# Fitting a nanobody to a Rhizobium DUF2249 protein

How do you grip a surface that is both greasy and charged? Our site, on a DUF2249 domain-containing protein from Rhizobium, is mostly helical, with aromatic and aliphatic side chains mixed among acidic and basic ones. A binder has to cover the nonpolar parts without stranding a charge. Every structure and binding outcome here comes from a computer prediction, not from an experiment.

The target, possibly one domain of a larger protein: MTVVEDHILKLDVREIPRVERHPRIFGMLNSLLPDYQLILTVDHDPVPLYYHLEMHYDGMFGWEYLSRGPEIWEVRIRRKKHEGCNCNCGGGH

The starting nanobody: QVQLVESGGGLVQPGGSLRLSCAASGSISDINVRGWYRQAPGKQRELVAHIYSNGNTKYADSVKGRFTISRDNAKNTVYLQMNSLKPEDTAVYYCNERRFTREEFSLLRGPGEESWGQGTQVTVSS

Predicted starting complex, target first:
């Protein structure tokens, strides 16, 4: 198996004031390159974050739970490759 | 608590069309996701389509190009137009809403409030 060097950013928001969590998380997500990932640690199921990604990023990120609580939740959020151009659709389809 | 009422299910031949409706009662939320899930006998409930409060939509791969989700905010109603129906689309269809307070959403906190309809049967059979 070819091992590609994945750049993994980590953020534990339990150490961050609640009002700063949203801008910190999205600042990192917006800077991710394709195939890079953020491993996020939180103290609750981060359902609102998932819906933020669904509402505003239209499938740009993969979402995978690494730990499902109850005390510590971890989610891997991966910036997908440019999959929208995989087919030579000529635009307009 | 929001009450969701589905309608529009029924029996249809392969290749036919149906339009499901989901009317919501109760207060309006600025931040929500509404949509449709379906469950065939012996299978897990699966996402069919979502429509988000900002107007974006999402579809399961199995229905892309055949189904269209839309909403009428004045009637607080979400629709699922189902075209080119196949026997594999046979299931109970449930409408769903998840909503958040502005604080919950801004602070990335809590699961929000989720509501389900009673379900409406769609059967595609010759």
């Amino acid at each position: 198996m070819t091992v590609v060097e994945d750049h993994i950013l980590k953020l534990d928001v339990r150490e961050i004031p609640r009002v700063e969590r949203h801008p910190r998380i999205f600042g990192m997500l917006n800077s991710l390159l394709p195939d890079y990932q953020l491993i996020l640690t939180v103290d609750h199921d981060p359902v609102p974050l998932y819906y933020h990604l669904e509402m505003h990023y239209d499938g740009m990120f993969g979402w995978e739970y690494l730990s499902r609580g109850p005390e510590i939740w971890e989610v891997r959020i991966r910036r997908k490759k440019h999959e929208g151009c995989n087919c030579n659709c000529g635009g307009g389809h | 608590q929001v009450q969701l009422v589905e309608s529009g299910g029924g029996l249809v031949q392969p290749g036919g069309s149906l339009r499901l409706s989901c009317a919501a009662s109760g207060s309006i939320s600025d931040i929500n996701v509404r949509g449709w899930y379906r469950q065939a006998p012996g299978k897990q409930r699966e996402l069919v389509a979502h429509i988000y409060s900002n107007g974006n939509t999402k579809y399961a791969d199995s229905v892309k190009g055949r189904f269209t989700i839309s909403r009428d905010n004045a009637k607080n109603t979400v629709y699922l137009q189902m075209n080119s129906l196949k026997p594999e689309d046979t299931a109970v269809y449930y409408c769903n809403e998840r909503r958040f307070t502005r604080e919950e959403f801004s602070l990335l906190r809590g699961p929000g409030e989720e509501s389900w309809g009673q379900g409406t049967q769609v059967t595609v059979s010759s």

Both chains are numbered sequentially, with no antibody numbering scheme. At the outset, the nanobody's CDR1 and CDR2 loops meet target Y51, E54 and M55, while CDR3 stretches from target Y51 across P48 to H22 and R18. Each candidate makes replacements in the nanobody and is compared with the baseline, the best design so far.

## R34M/L107E/G110Y

We begin with R34M/L107E/G110Y, which scores below the starting design. Beforehand, R34 in CDR1 has no steady target contact, while in CDR3, L107 rests against target V19 and G110 grazes target H44 and P48. The model cannot place the new binder reliably, so the contacts offer no explanation.

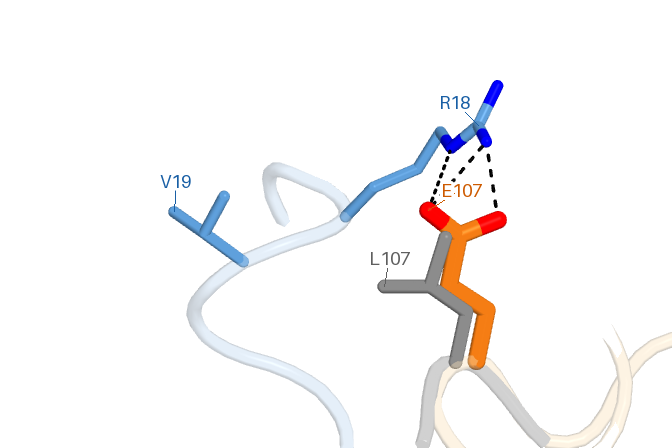
L107E near target R18 and V19, with the old side chain gray, the new one orange and target residues blue. The close-ups each come from a single predicted structure, whose polar contacts are dashed; only those that persist from model to model count as bonds in the text.

## S53F/L107E/R109Y

S53F/L107E/R109Y is expected to be a stronger binder. In CDR2, F53 leans on target M55, which serine only skims. In CDR3, R109 had put a positive charge beside target R18. Now Y109 hydrogen-bonds to that arginine, and E107 leaves target V19 to form a salt bridge with it.

Trading repulsion for attraction plausibly helps, though we cannot divide the credit. Binder N54 loses a hydrogen bond to target M55, and G110 gains one to target H44. This becomes the baseline.

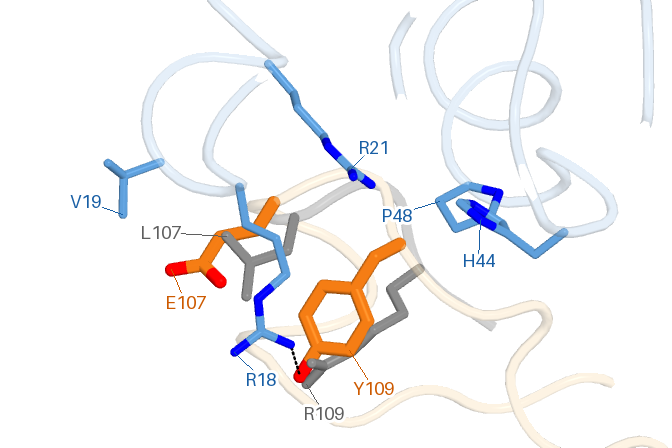
R109Y and L107E with target R18, V19, R21, H44 and P48.

## Y52D/F105L/G110Y

Y52D/F105L/G110Y brings a large predicted loss. It removes two rings that touch target Y51, those of binder Y52 and F105, and enlarges G110. Aspartate would also sit near the like charge of target E54, but without a dependable model of the complex, these are only suspicions.

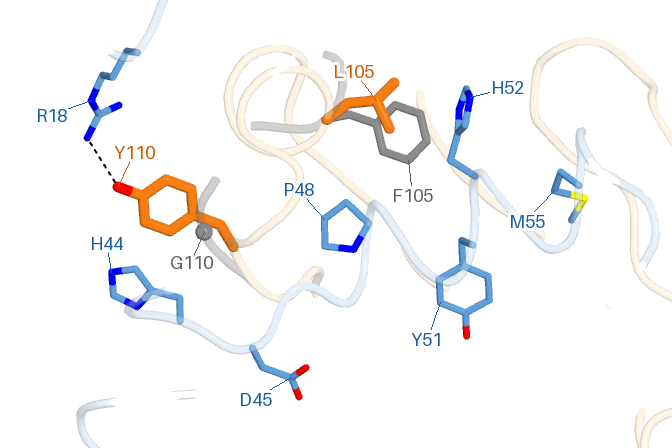
F105L and G110Y with target R18, H44, D45, P48, Y51, H52 and M55.

## Y52L/P111T

With Y52L/P111T, predicted binding is stronger. L52 keeps the tyrosine's contacts with target Y51, E54 and M55, and T111 settles against target D45 and V47, which proline hardly reaches. Binder H50 and N56 gain hydrogen bonds to target E54, perhaps because the smaller leucine lets them approach. Although binder R98 loses its contact with target Y51, and L108 its hydrogen bond to target H44, we carry both replacements forward.

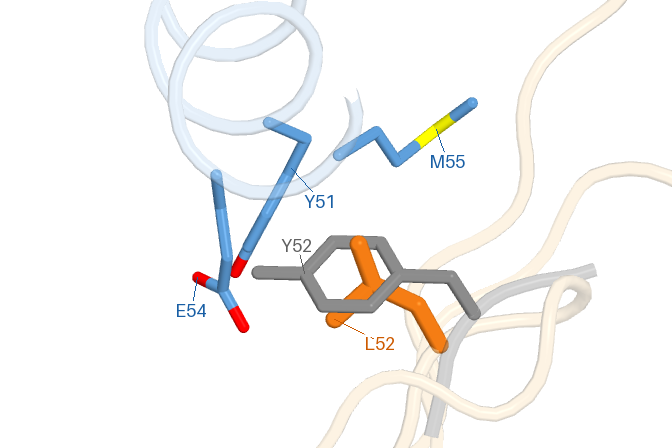
Y52L with target Y51, E54 and M55.

## L52V/R98F/L108I

L52V/R98F/L108I is expected to hurt. The shorter V52 holds only target M55, letting go of Y51 and E54. F98 adds target Y51 to arginine's contact with V47, and I108 trades target P48 for I25 and F26. Binder E107 also loses its salt bridge. The new contacts apparently do not repay the lost ones, and the baseline stays.

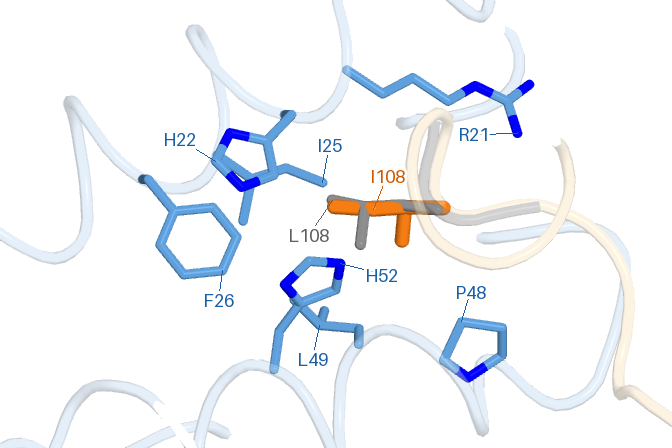
L108I with target R21, H22, I25, F26, P48, L49 and H52.

## F105T

F105T scores far below the baseline. The phenylalanine lies against target P48, Y51, H52 and M55, with its backbone hydrogen-bonded to H52. With threonine, no convincing complex emerges. Here the loss belongs to a single position, probably because a small polar side chain cannot cover that broad surface.

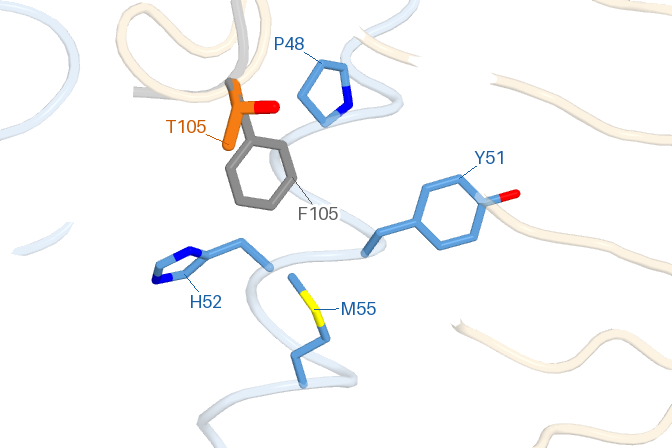
F105T with target P48, Y51, H52 and M55.

## N56H/L108K/Y109Q

N56H/L108K/Y109Q is expected to be a much weaker binder. In the baseline, N56 hydrogen-bonds to the backbone of target E54, L108 nestles among target H22, P48, L49 and H52, and Y109 lies against target R18. The candidate's placement is uncertain. Putting a charged lysine in leucine's largely nonpolar niche is one plausible cost.

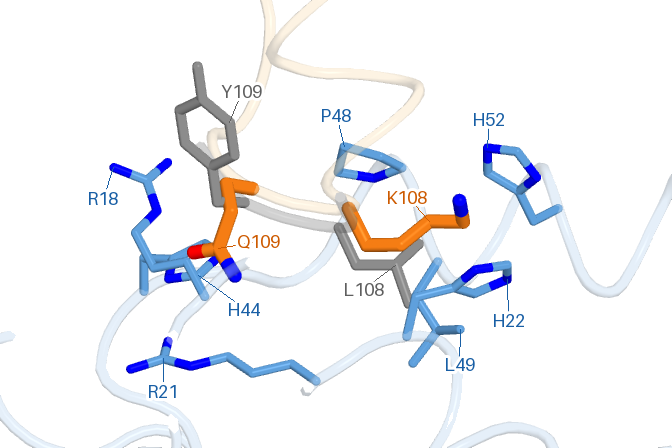
L108K and Y109Q with target R18, R21, H22, H44, P48, L49 and H52.

## F105L/E107F

For F105L/E107F, predicted binding is far weaker. L105 retains only target P48 out of phenylalanine's four partners, which suggests that being hydrophobic is not enough here. F107 touches target R18 and V19 but cannot make glutamate's salt bridge. Either change could contribute.

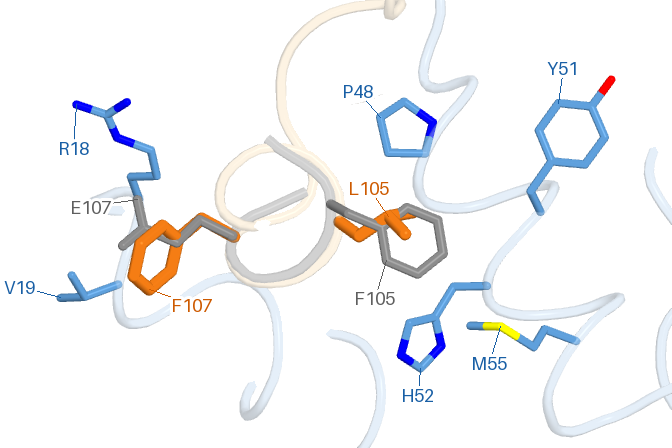
F105L and E107F with target R18, V19, P48, Y51, H52 and M55.

## F100M/S106M/L108A

F100M/S106M/L108A is expected to hurt badly. M100 loses target V47, and M106, like serine, merely brushes target H22 and H52. A108 touches target F26, L49 and H52 but gives up H22 and P48. The unchanged binder F105 also slips off target P48 and Y51, so these CDR3 side chains may hold one another in place.

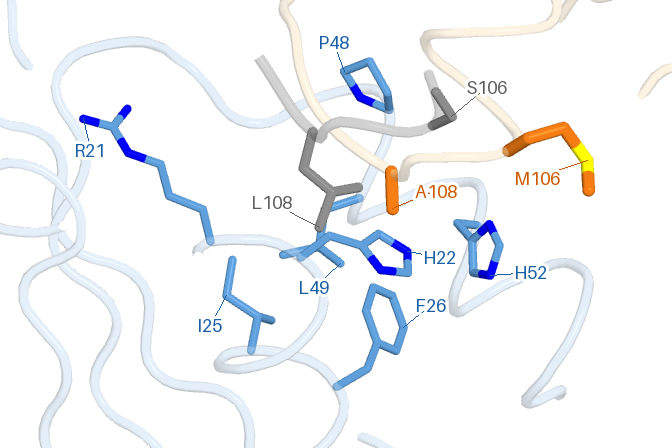
L108A and S106M with target R21, H22, I25, F26, P48, L49 and H52.

## R98N/F100I/G110Y

The outcome for R98N/F100I/G110Y is a large predicted loss. N98 and I100 both lose their predecessors' close contact with target V47. Y110 reaches target D45, V47 and P48 more fully than glycine does, but binder L52, F105 and T111 each shed a contact. The likely problem is a looser fit along target V47, P48 and Y51.

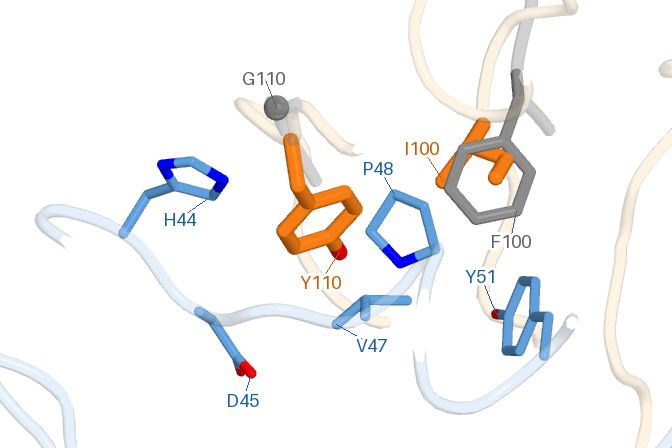
F100I and G110Y with target H44, D45, V47, P48 and Y51.

## V33Y/R98K/F100Y

V33Y/R98K/F100Y scores well below the baseline. The original residues gather around target V47, P48 and Y51, with binder V33 touching that tyrosine from CDR1. Extra bulk and two new hydroxyls might crowd this patch, but the predicted arrangement is too uncertain to tell.

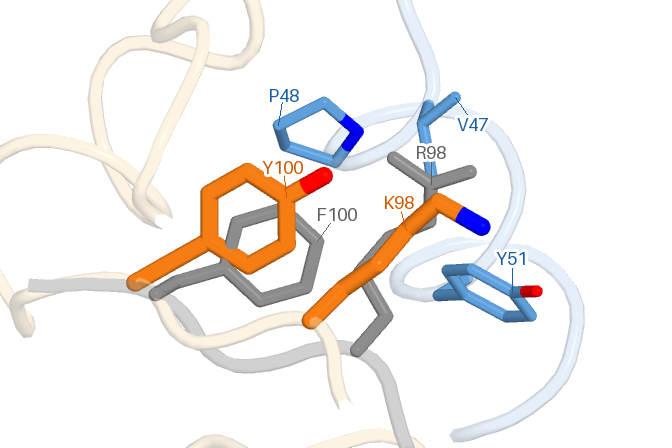
F100Y and R98K with target V47, P48 and Y51.

## S106V/L108I

S106V/L108I is expected to be a weaker binder. V106 stays as marginal to target H22 and H52 as serine. I108 again exchanges target P48 for I25 and F26, this time adding a backbone hydrogen bond to target R21. More contacts need not mean a better fit: both replacements branch close to the backbone, which may suit this loop poorly.

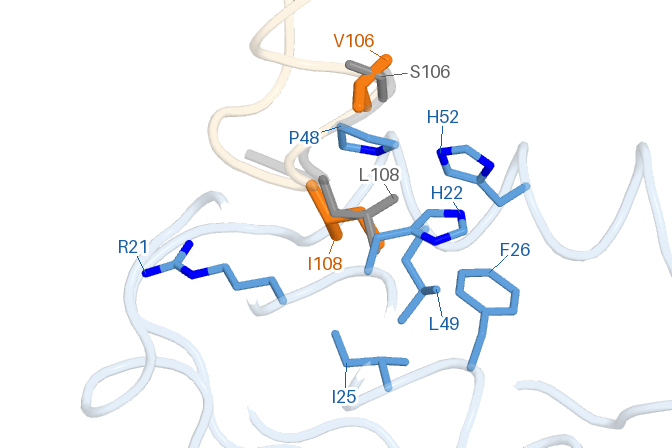
L108I and S106V with target R21, H22, I25, F26, P48, L49 and H52.

## N56H/G110L

Predicted binding falls sharply with N56H/G110L. H56 swaps asparagine's bond to the target E54 backbone for hydrogen bonds to target E54 and D58. L110, like glycine, only skims target H44, D45, V47 and P48. These contacts do not explain so large a drop.

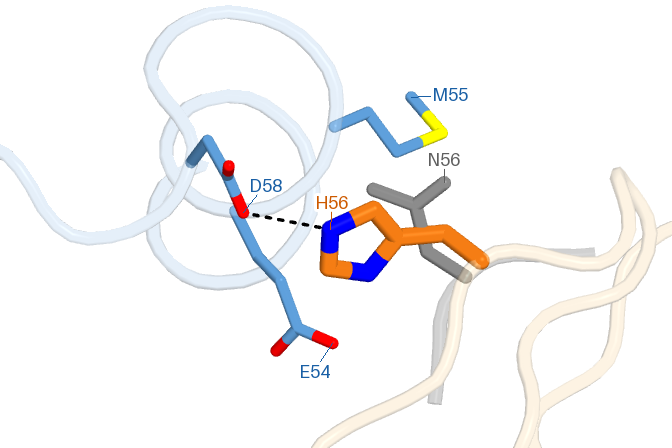
N56H with target E54, M55 and D58.

## G110Y

G110Y on its own gives a predicted gain. Where glycine makes glancing contact, tyrosine covers target D45, V47 and P48, and its backbone hydrogen-bonds to that of D45. Binder R98 gains a hydrogen bond to target Y51, and S106 gains one to target H22, while T111 leaves target V47.

The flat ring seems to cover this edge in a way leucine does not. Notice that G110Y appears in three earlier losing candidates, whose other replacements may have masked its value. It now joins the baseline.

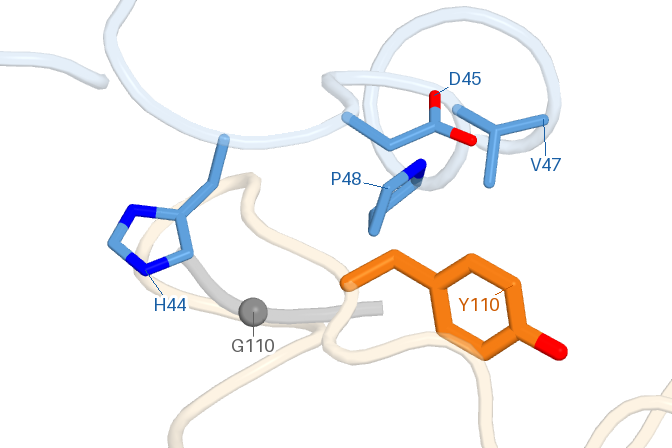
G110Y with target H44, D45, V47 and P48.

## S106H

S106H scores below the new baseline. Histidine keeps the backbone hydrogen bond to target H22 and adds no contact. Binder L108 regains its bond to target H44, but Y110 loses its bond to target D45, hinting that the larger side chain shifts the loop.

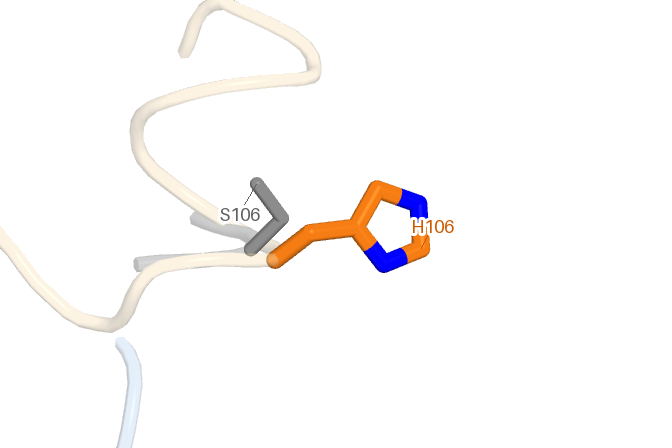
Close-up of S106H, with no target residue near enough to be drawn.

## F100G/Y109R

F100G/Y109R is expected to hurt severely. Glycine removes the ring covering target V47, P48 and Y51. Arginine replaces the tyrosine lying against target R18 and H44, restoring a positive charge there. Both are plausible liabilities, but the model settles on no reliable binding geometry.

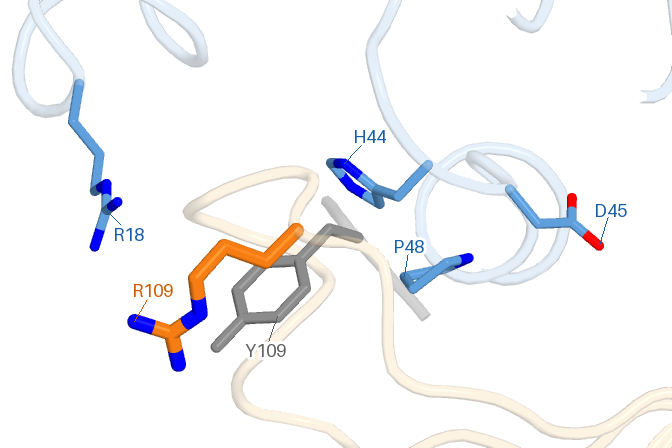
Y109R with target R18, H44, D45 and P48.

## R98V

R98V makes for a predicted loss. Valine cannot supply arginine's hydrogen bond to target Y51, and it hardly reaches that residue or V47. Binder F105 also loses target Y51, and the backbone bonds from S106 and Y110 to the target disappear. The long arginine may help position the whole loop.

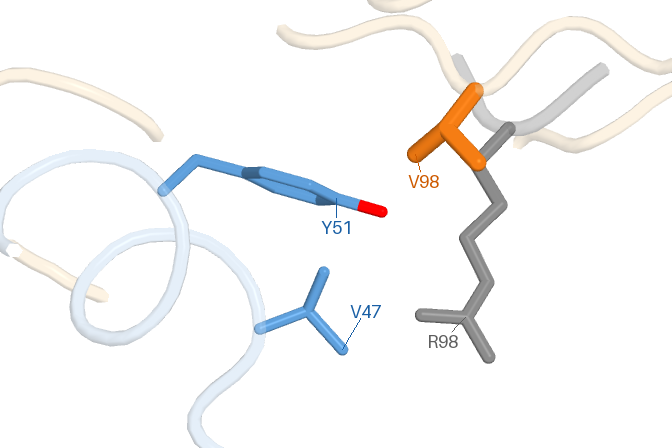
R98V with target V47 and Y51.

## V33K/E104M/Y109L

V33K/E104M/Y109L scores far below the baseline. K33 still touches target Y51, M104 remains peripheral to target P48, and L109 keeps target R18 but loses H44. Binder R98, S106 and Y110 all lose their hydrogen bonds to the target, suggesting a wider shift that we cannot assign to one replacement.

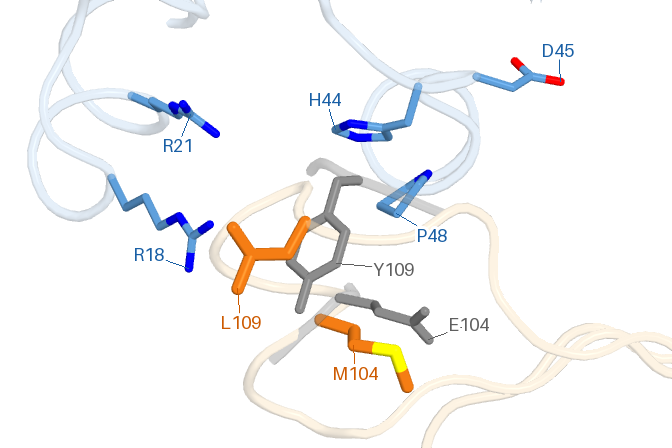
Y109L and E104M with target R18, R21, H44, D45 and P48.

## What this target wants

The best design carries Y52L/S53F/L107E/R109Y/G110Y/P111T. It scores far above the start, and its interface is predicted with confidence.

Its sequence: QVQLVESGGGLVQPGGSLRLSCAASGSISDINVRGWYRQAPGKQRELVAHILFNGNTKYADSVKGRFTISRDNAKNTVYLQMNSLKPEDTAVYYCNERRFTREEFSELYYTGEESWGQGTQVTVSS

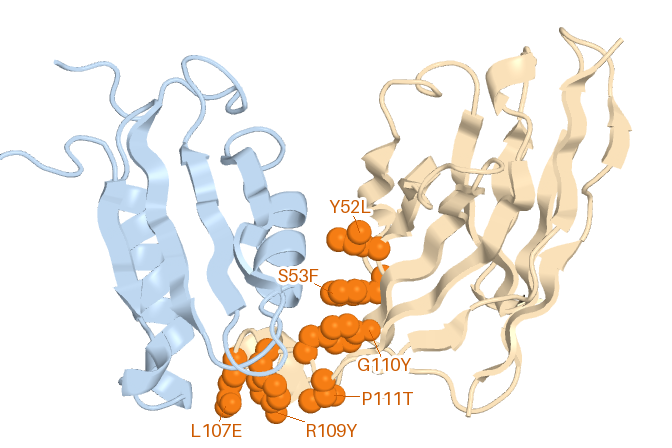
The whole final complex, with the target pale blue, the binder pale orange and side chains that differ from the start as orange spheres.

The predictions favor a hydrophobic center built from CDR3: binder F100 and F105 over target P48 and Y51, and L108 among target H22, F26, L49 and H52. Around it, they favor binder Y110 over target D45, V47 and P48, arginine at 98 to hydrogen-bond with target Y51, and a small serine at 106. Single replacements support the choices at 98, 105, 106 and 110, while the rest are inferred from combinations.

Near target R18, the preferred binder residues are an acidic E107 and an aromatic Y109, though the final model shows them resting against the arginine without the earlier salt bridge. At the other end, binder V33, L52 and F53 provide nonpolar cover for target Y51 and M55, and binder H50 hydrogen-bonds to target E54.

The predictions argue against shrinking the central rings, replacing the leucine at 108, adding bulk at 106, or placing a positive charge beside target R18.